# Substitutions in a nanobody facing a RelE/ParE family toxin

The starting nanobody lay sideways against its target, a type II toxin-antitoxin system RelE/ParE family toxin from Cytophagales, using its framework as well as its CDR loops. All structures and binding changes described here were predicted by computation; none was observed experimentally.

Target sequence: MQKNLEYDVEFTFHAREDIREIVLWYRNEVEGLEDRFLISLKSSIDLIARNPTNYQVNFGVIRSILLNRFPYRVYYFIEEKVIKILAVIHLKRSPRYIRKRLK

Starting nanobody, numbered sequentially along the chain: EVQLVESGGGLVQPGGSLRLSCVGSGRNIARDSNGWYRQAPGQEPEFLARIFPNGRTYYADSVKGRFTISRDLAKSTVYLQMDYLKPEDTAVYYCNALDDNGSFLAWGQGTQVTVSS

This is the structural model for those sequences.
Amino acid sequence: MQKNLEYDVEFTFHAREDIREIVLWYRNEVEGLEDRFLISLKSSIDLIARNPTNYQVNFGVIRSILLNRFPYRVYYFIEEKVIKILAVIHLKRSPRYIRKRLK
Amino acid sequence: EVQLVESGGGLVQPGGSLRLSCVGSGRNIARDSNGWYRQAPGQEPEFLARIFPNGRTYYADSVKGRFTISRDLAKSTVYLQMDYLKPEDTAVYYCNALDDNGSFLAWGQGTQVTVSS
């Protein structure tokens, strides 16, 4: 019996850059809004970690989850016991842009 | 690797006070912004307070006047002073950090605060 499927979560350099740009954008829009984004991100990462195969495969082995209340998707894949967060991309980006980011 | 460790939680009576600490070992937090959040069972996480590199602070309305965020740069420690605690403050409390590139660094594992008579 698998008692707890504990996954480590790692962010790639590009995913961290995505998050930085989003945080700075929301902070400049409304003070405190960046923290609402970070809460949504944490909630989504926790959902992924709890059940990482639960979310739809979009591009090969890459899966994604839509953030609550913010127009972004988190793209990730699973490698052994590690969840690799690859990107956080705005919904208005074209599929072509997304595929290029995930190569 | 940056790790954040919260401490200072525990059981306290209504009306009491606690000071939570968040230590980022091996990190100079002078250029970070640090936040405190909490999550009660079955609830969505809630933002509480943030302190910025220039010392400016921002508080959620729900805790303004009762909670105070501060930091000690020499100890690489961020604090949350919680006064006049109420049963509704019962939750796991988390800190986070953003670095000088604006990148998310970490969430701590959390510290439990229980306000009960």

The nanobody's Tyr37, Phe47 and Arg50 surrounded target Asp35, on a helix, while Arg56 and Tyr58 met the adjoining target loop at Glu31 and Gly32. Framework residues Tyr37, Pro45, Tyr94 and Trp107 covered target Leu38, Ile39 and Lys42. From CDR3, Leu98 reached target Leu38, and Phe104 reached target Phe11 and Arg16.

Each variant was made from, and compared with, the best design so far, called the incumbent. Residues belong to the nanobody unless identified as the target's.

## Aspartate for Arg50, glutamine for Asn101

Aspartate took the place of Arg50 in CDR2, which formed a salt bridge with target Asp35, and glutamine replaced Asn101 in CDR3, which grazed target Arg20. The pair was computed to be unfavorable. No reliable pose emerged. A carboxylate facing Asp35 would probably turn attraction into repulsion, although the substitutions were not separated.

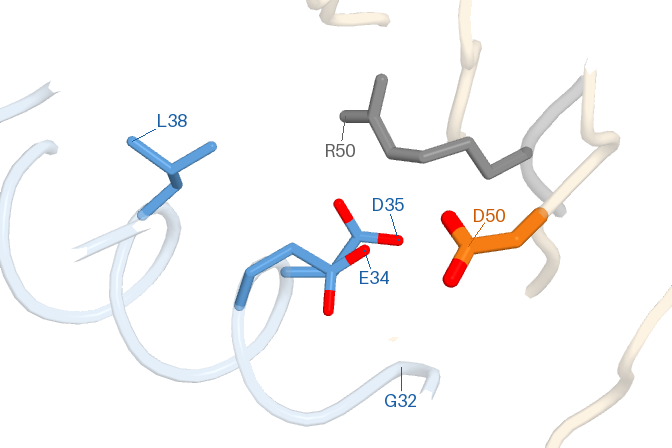
Aspartate in place of Arg50 near target Glu34 and Asp35, with the old side chain gray, the new one orange and target residues blue. Here and below, any dashes link polar atoms that lie close in one sampled model; the description keeps to bonds found in a majority of the models.

## Phenylalanine for Arg50, asparagine for Arg56, valine for Leu98

Phenylalanine replaced Arg50 and asparagine replaced Arg56, the partners of target Asp35 and Glu31 respectively. Valine replaced Leu98, which rested on target Leu38. The result was a large predicted loss, and the binding geometry was uncertain. Removing both positive charges from an acidic patch was a plausible cause, and the shorter valine may have contributed.

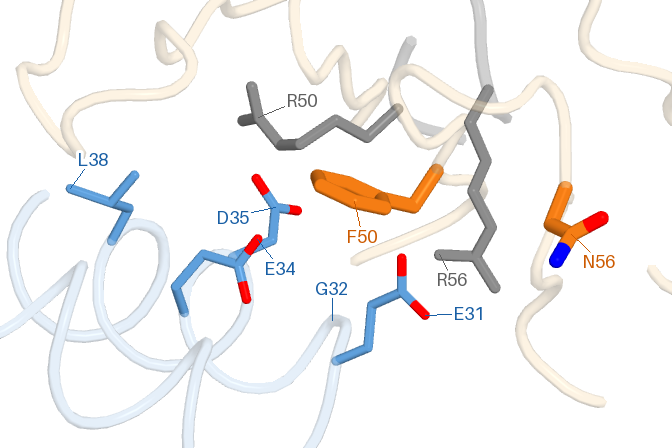
Phenylalanine and asparagine in place of Arg50 and Arg56, near target Glu31, Glu34 and Asp35.

## Alanine for Gly102

Alanine was placed at Gly102 in CDR3, which had only brushed target Arg20. This variant outperformed the starting design by a wide margin in silico and became the incumbent. The new methyl group lay against target Leu24. It may have added nonpolar contact with little bulk while restricting a flexible loop.

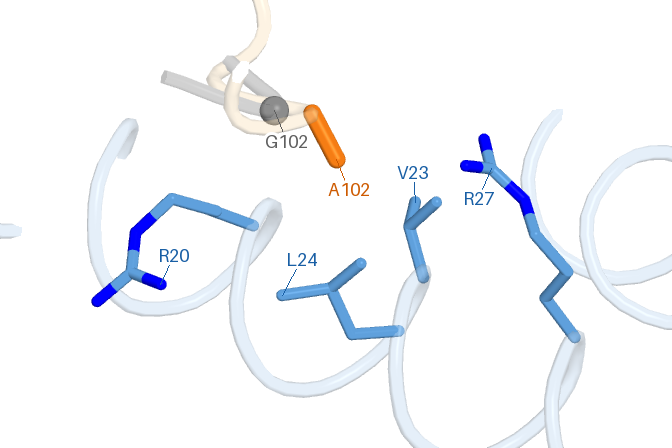
Alanine in place of Gly102, beside target Arg20, Val23, Leu24 and Arg27.

## Asparagine for Arg50, methionine for Asn96, tryptophan for Ala102

Asparagine replaced Arg50, the partner of target Asp35; methionine replaced Asn96, at the fringe of target Leu38; and tryptophan replaced Ala102, against target Leu24. Together they were computed to be strongly unfavorable. The complex could not be modelled with confidence. Loss of the charge and crowding by the indole ring were both possible explanations.

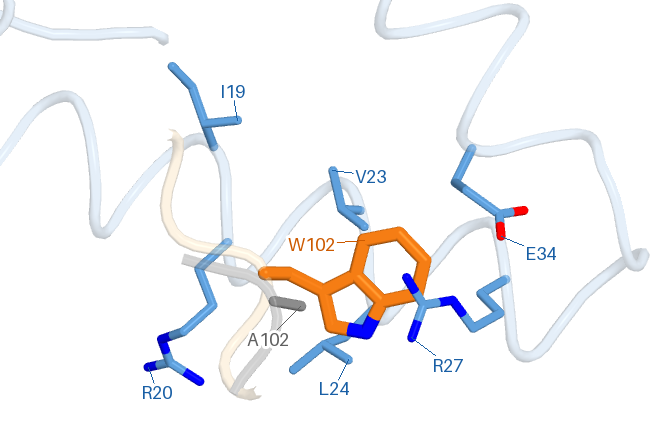
Tryptophan in place of Ala102 near target Arg20, Val23 and Leu24, with the variant laid onto the incumbent's pose.

## Aspartate for Ala102 and Leu105

Aspartates replaced Ala102, which touched target Leu24, and Leu105, whose backbone hydrogen-bonded to target Arg16. The variant underperformed in silico. Asp102 and Asp105 only skimmed target Arg20 and Arg16, and Phe104 also lost its backbone bond to Arg16, though Asp100 gained one to Arg20. The carboxylates presumably paid a cost for shedding water without finding salt bridges in return.

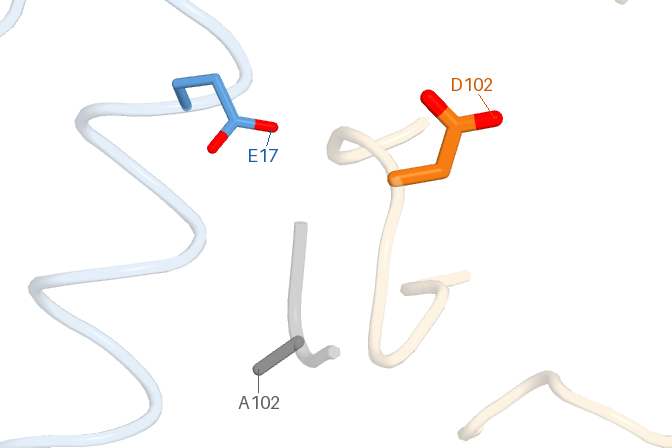
Aspartate in place of Ala102 near target Glu17, with the old binder laid onto the new pose.

## Lysine for Arg50

Lysine in place of Arg50 kept a positive charge opposite target Asp35. A predicted loss followed. Lys50 paired with target Glu34 and Asp35 but also came near the positive target Arg27, while Tyr37 lost its packing on Asp35 and Phe52 its packing on Arg27. Charge alone seemed insufficient; arginine's broad guanidinium group may have suited the surrounding contacts better.

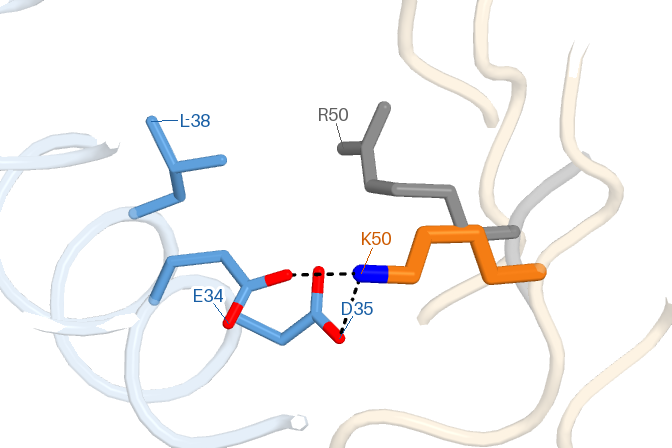
Lysine in place of Arg50, with target Glu34, Asp35 and Leu38.

## Proline for Ala102, serine for Phe104

Proline replaced Ala102, next to target Leu24, and serine replaced Phe104, which lay on target Phe11 and Ile19 and bonded through its backbone to target Arg16. The predicted loss was large, and no dependable pose was found. Proline may have distorted the loop, while serine offered little to a hydrophobic surface.

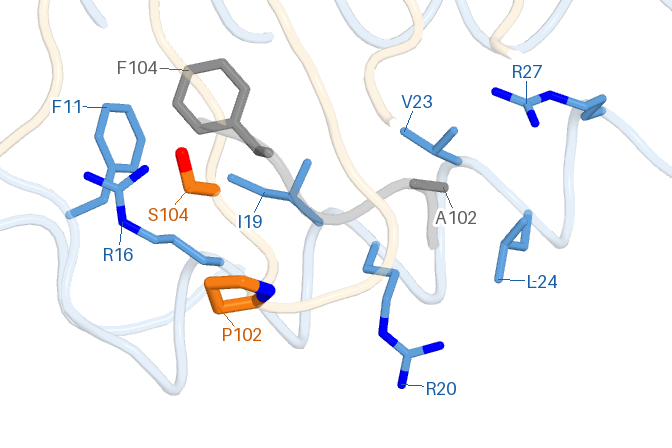
Proline and serine in place of Ala102 and Phe104 near target Phe11, Ile19 and Leu24, with the variant laid onto the incumbent's pose.

## Lysine for Tyr58

Tyr58 in CDR2, which covered target Glu31 and Gly32, was exchanged for lysine. The substitution was computed to be unfavorable. Lys58 touched Gly32 and hydrogen-bonded to the backbone of Glu31 but formed no salt bridge, and Phe52 slipped off target Arg27. The ring's packing had apparently been traded for a charge without an acidic partner.

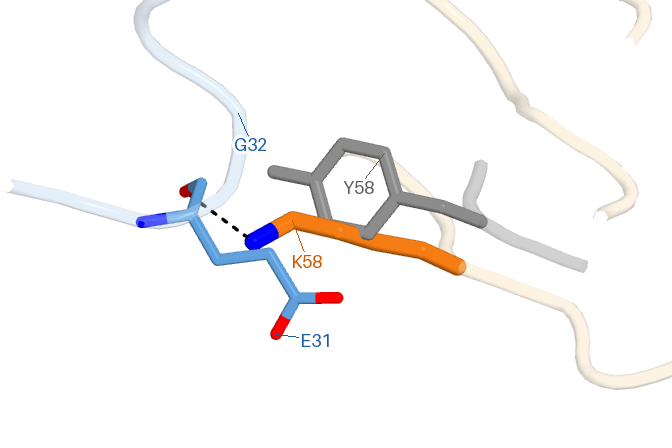
Lysine in place of Tyr58, beside target Glu31 and Gly32.

## Arginine for Tyr58, tyrosine for Phe104

Arginine replaced Tyr58, over target Glu31 and Gly32, and tyrosine replaced Phe104, on target Phe11 and Ile19. This combination gave a predicted gain and became the incumbent.

Arg58 lay along target Glu31 and made salt bridges to target Glu34 and Asp35, which lysine had not achieved. Tyr104 held no lasting contact, and CDR3 rearranged: Ala102 left target Leu24, Asp100 paired with target Arg27, and Ser103 settled on target Phe13 and Glu17. The new charge pairs were a likely benefit, but neither substitution could be credited alone.

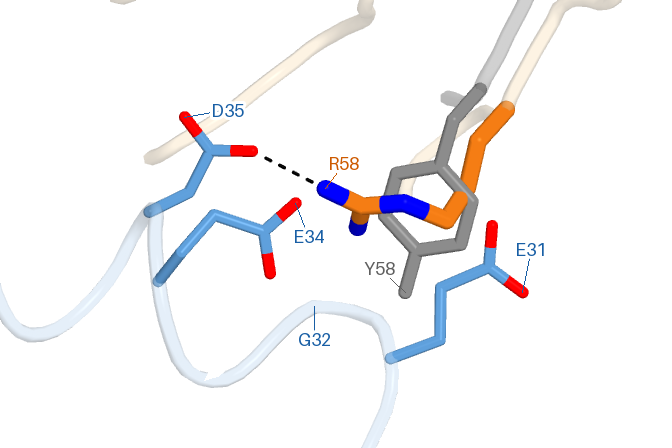
Arginine in place of Tyr58, with target Glu31, Gly32, Glu34 and Asp35.

## Leucine for Phe52

Leucine was substituted for Phe52, a CDR2 residue lying against target Arg27. It underperformed the incumbent in silico. Leu52 scarcely reached Arg27, and Arg58 lost its salt bridge to target Glu34. A flat aromatic face probably made a better partner for the arginine than a smaller, branched side chain.

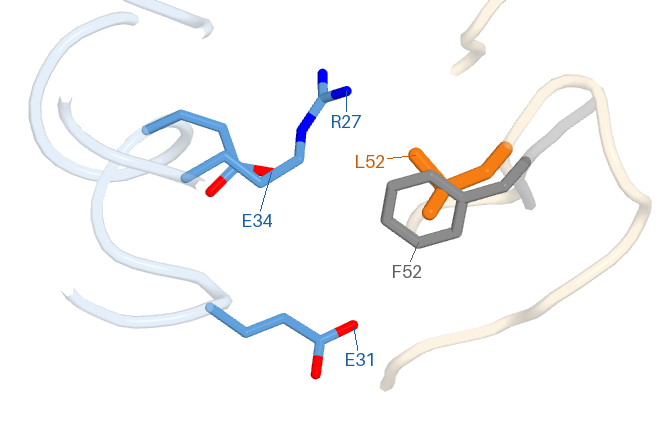
Leucine in place of Phe52, near target Arg27, Glu31 and Glu34.

## Histidine for Arg56, glutamine for Asp100, tyrosine for Ser103

Histidine replaced Arg56, paired with target Glu31, and glutamine replaced Asp100, bonded to target Arg20 and Arg27. Tyrosine replaced Ser103, which contacted target Phe13, Arg16 and Glu17. The set was computed to be unfavorable. Tyr103 lay across target Arg16, Glu17 and Arg20, but His56 and Gln100 kept no stable contacts, and Phe52 and Leu105 lost packing. The forfeited salt bridges may have outweighed anything the ring added.

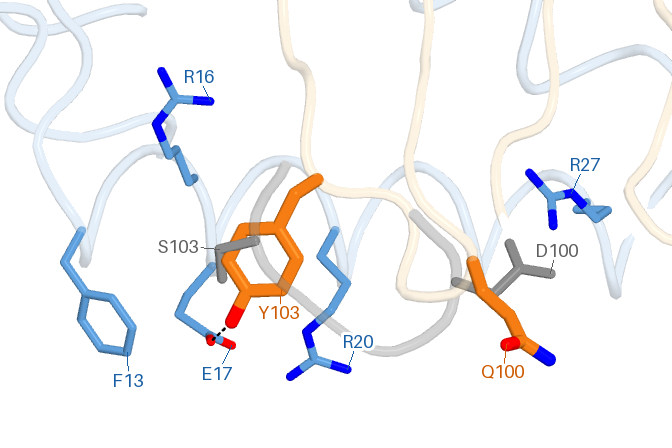
Tyrosine and glutamine in place of Ser103 and Asp100, with target Phe13, Arg16, Glu17, Arg20 and Arg27.

## Tyrosine for Arg58, phenylalanine for Leu105

Tyrosine returned in place of Arg58, which bridged to target Glu34 and Asp35, and phenylalanine replaced Leu105, which touched target Ile19. The variant underperformed badly in silico. Phe105 spread over target Phe11, Ile19, Leu38 and Leu41, but Tyr58 held only target Gly32, and framework Glu44 lost a salt bridge to target Arg69. The contacts pointed to lost charge pairing as the likelier cause.

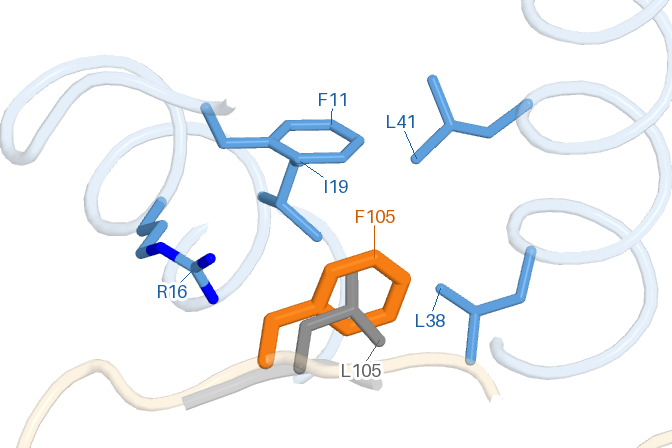
Phenylalanine in place of Leu105, among target Phe11, Arg16, Ile19, Leu38 and Leu41.

## Asparagine for Ser33, methionine for Leu98, phenylalanine for Leu105

Asparagine replaced Ser33 in CDR1, at the edge of target Arg27. Methionine replaced Leu98, now on target Val23, and phenylalanine replaced Leu105, on target Ile19. These substitutions were computed to be favorable and were carried forward.

Phe105 nestled among target Phe11, Arg16, Ile19, Leu38 and Leu41, Met98 lay on Leu38, and Asn33 stayed peripheral. Ala102 gained contacts with target Arg16 and Glu17, while the salt bridges from Arg58 to target Glu34 and from Asp100 to target Arg27 lapsed. Fuller hydrophobic packing, this time with Arg58 retained, probably explained the predicted gain, though no substitution was isolated.

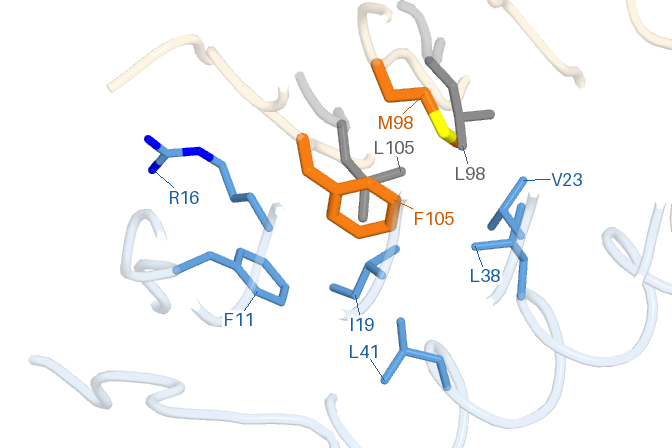
Phenylalanine and methionine in place of Leu105 and Leu98, near target Phe11, Ile19, Val23, Leu38 and Leu41.

## Leucine for Phe52 and Phe105

Leucines replaced Phe52, against target Arg27, and Phe105, in the hydrophobic patch between the target's helices. A large predicted loss resulted. Leu52 made no persistent contact, Leu105 kept only target Ile19, and Arg58 lost its packing on target Glu31. Leucine at 52 alone had cost less in an earlier background, which suggested that both rings contributed.

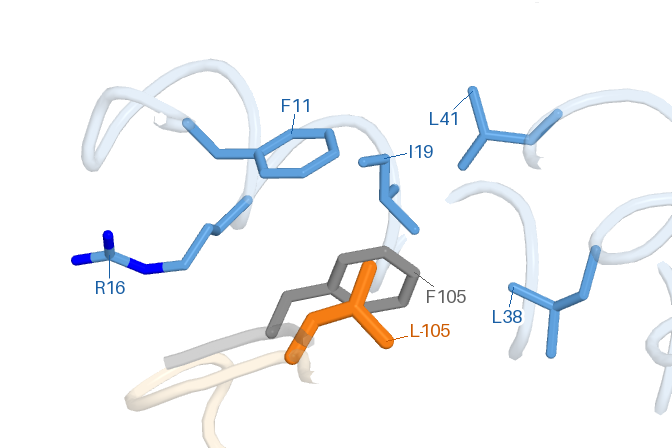
Leucine in place of Phe105, with target Phe11, Arg16, Ile19, Leu38 and Leu41.

## Lysine for Arg50 alongside Arg58 and Phe105

Lysine was tried in place of Arg50, still paired with target Asp35, in the updated incumbent. It underperformed in silico. Lys50 bridged to target Glu34 and Asp35, but the pose shifted. Asp100 and Asn101 gained bonds to target Arg27 and Arg20, while Tyr37 lost its hydrogen bond to Asp35. Both lysine variants had thus disturbed Tyr37, suggesting that arginine helped organize this site.

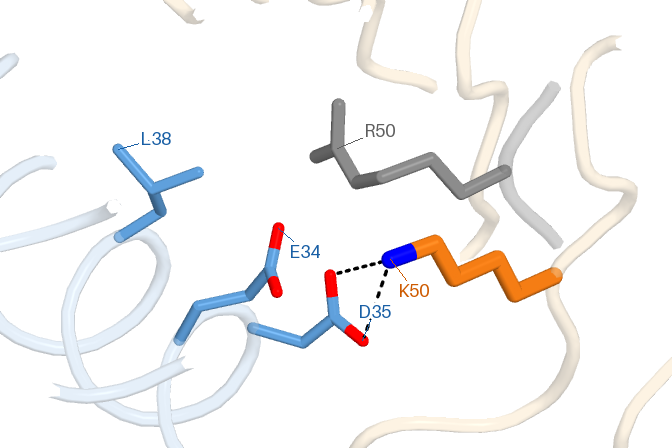
Lysine in place of Arg50, near target Glu34, Asp35 and Leu38.

## Tryptophan for Ser103

Tryptophan replaced Ser103, which by now only grazed target Arg16. The computed effect was essentially neutral, and the incumbent was kept. Trp103 made equally marginal contact with Arg16, so its bulk was probably accommodated outside the interface.

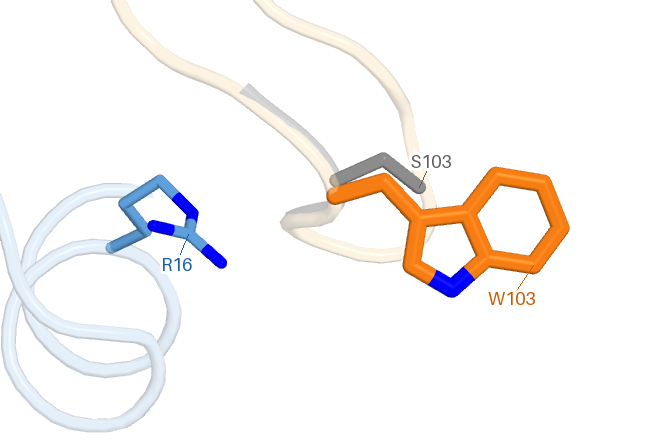
Tryptophan in place of Ser103, beside target Arg16.

## What the target wants from a binder

The best design carried Asn33, Arg58, Met98, Ala102, Tyr104 and Phe105. It far outperformed the starting nanobody in silico, with a confidently modelled interface.

Final nanobody: EVQLVESGGGLVQPGGSLRLSCVGSGRNIARDNNGWYRQAPGQEPEFLARIFPNGRTRYADSVKGRFTISRDLAKSTVYLQMDYLKPEDTAVYYCNAMDDNASYFAWGQGTQVTVSS

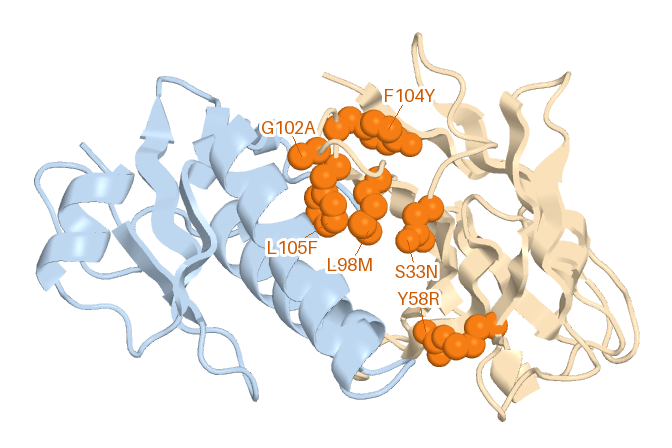
The whole final complex, with the target pale blue, the binder pale orange and the side chains that differ from the start as orange spheres.

The predictions favor arginines at 50, 56 and 58, facing the target's acidic patch around Glu31 and Asp35. The evidence is firmest at 50, where every variant lacking arginine fared worse. They also favor phenylalanine at 52 against target Arg27, and a small alanine at 102, whose partners changed as CDR3 rearranged.

The other predicted anchor is hydrophobic. Phe105 covers target Phe11, Ile19, Leu38 and Leu41, supported by Met98 and Trp107, though its benefit appeared only in combination. The framework's Tyr37, Pro45, Phe47 and Tyr94 continue the interface along target Asp35, Ile39 and Lys42, and were never varied.

The predictions argue against lysine as a stand-in for arginine, against giving up positive charge opposite the acidic patch, and against shrinking the rings at 52 and 105. Aspartates at 102 and 105, and tryptophan or proline at 102, appeared only in unfavorable combinations and merit caution. Extra bulk at 103 offers no predicted advantage.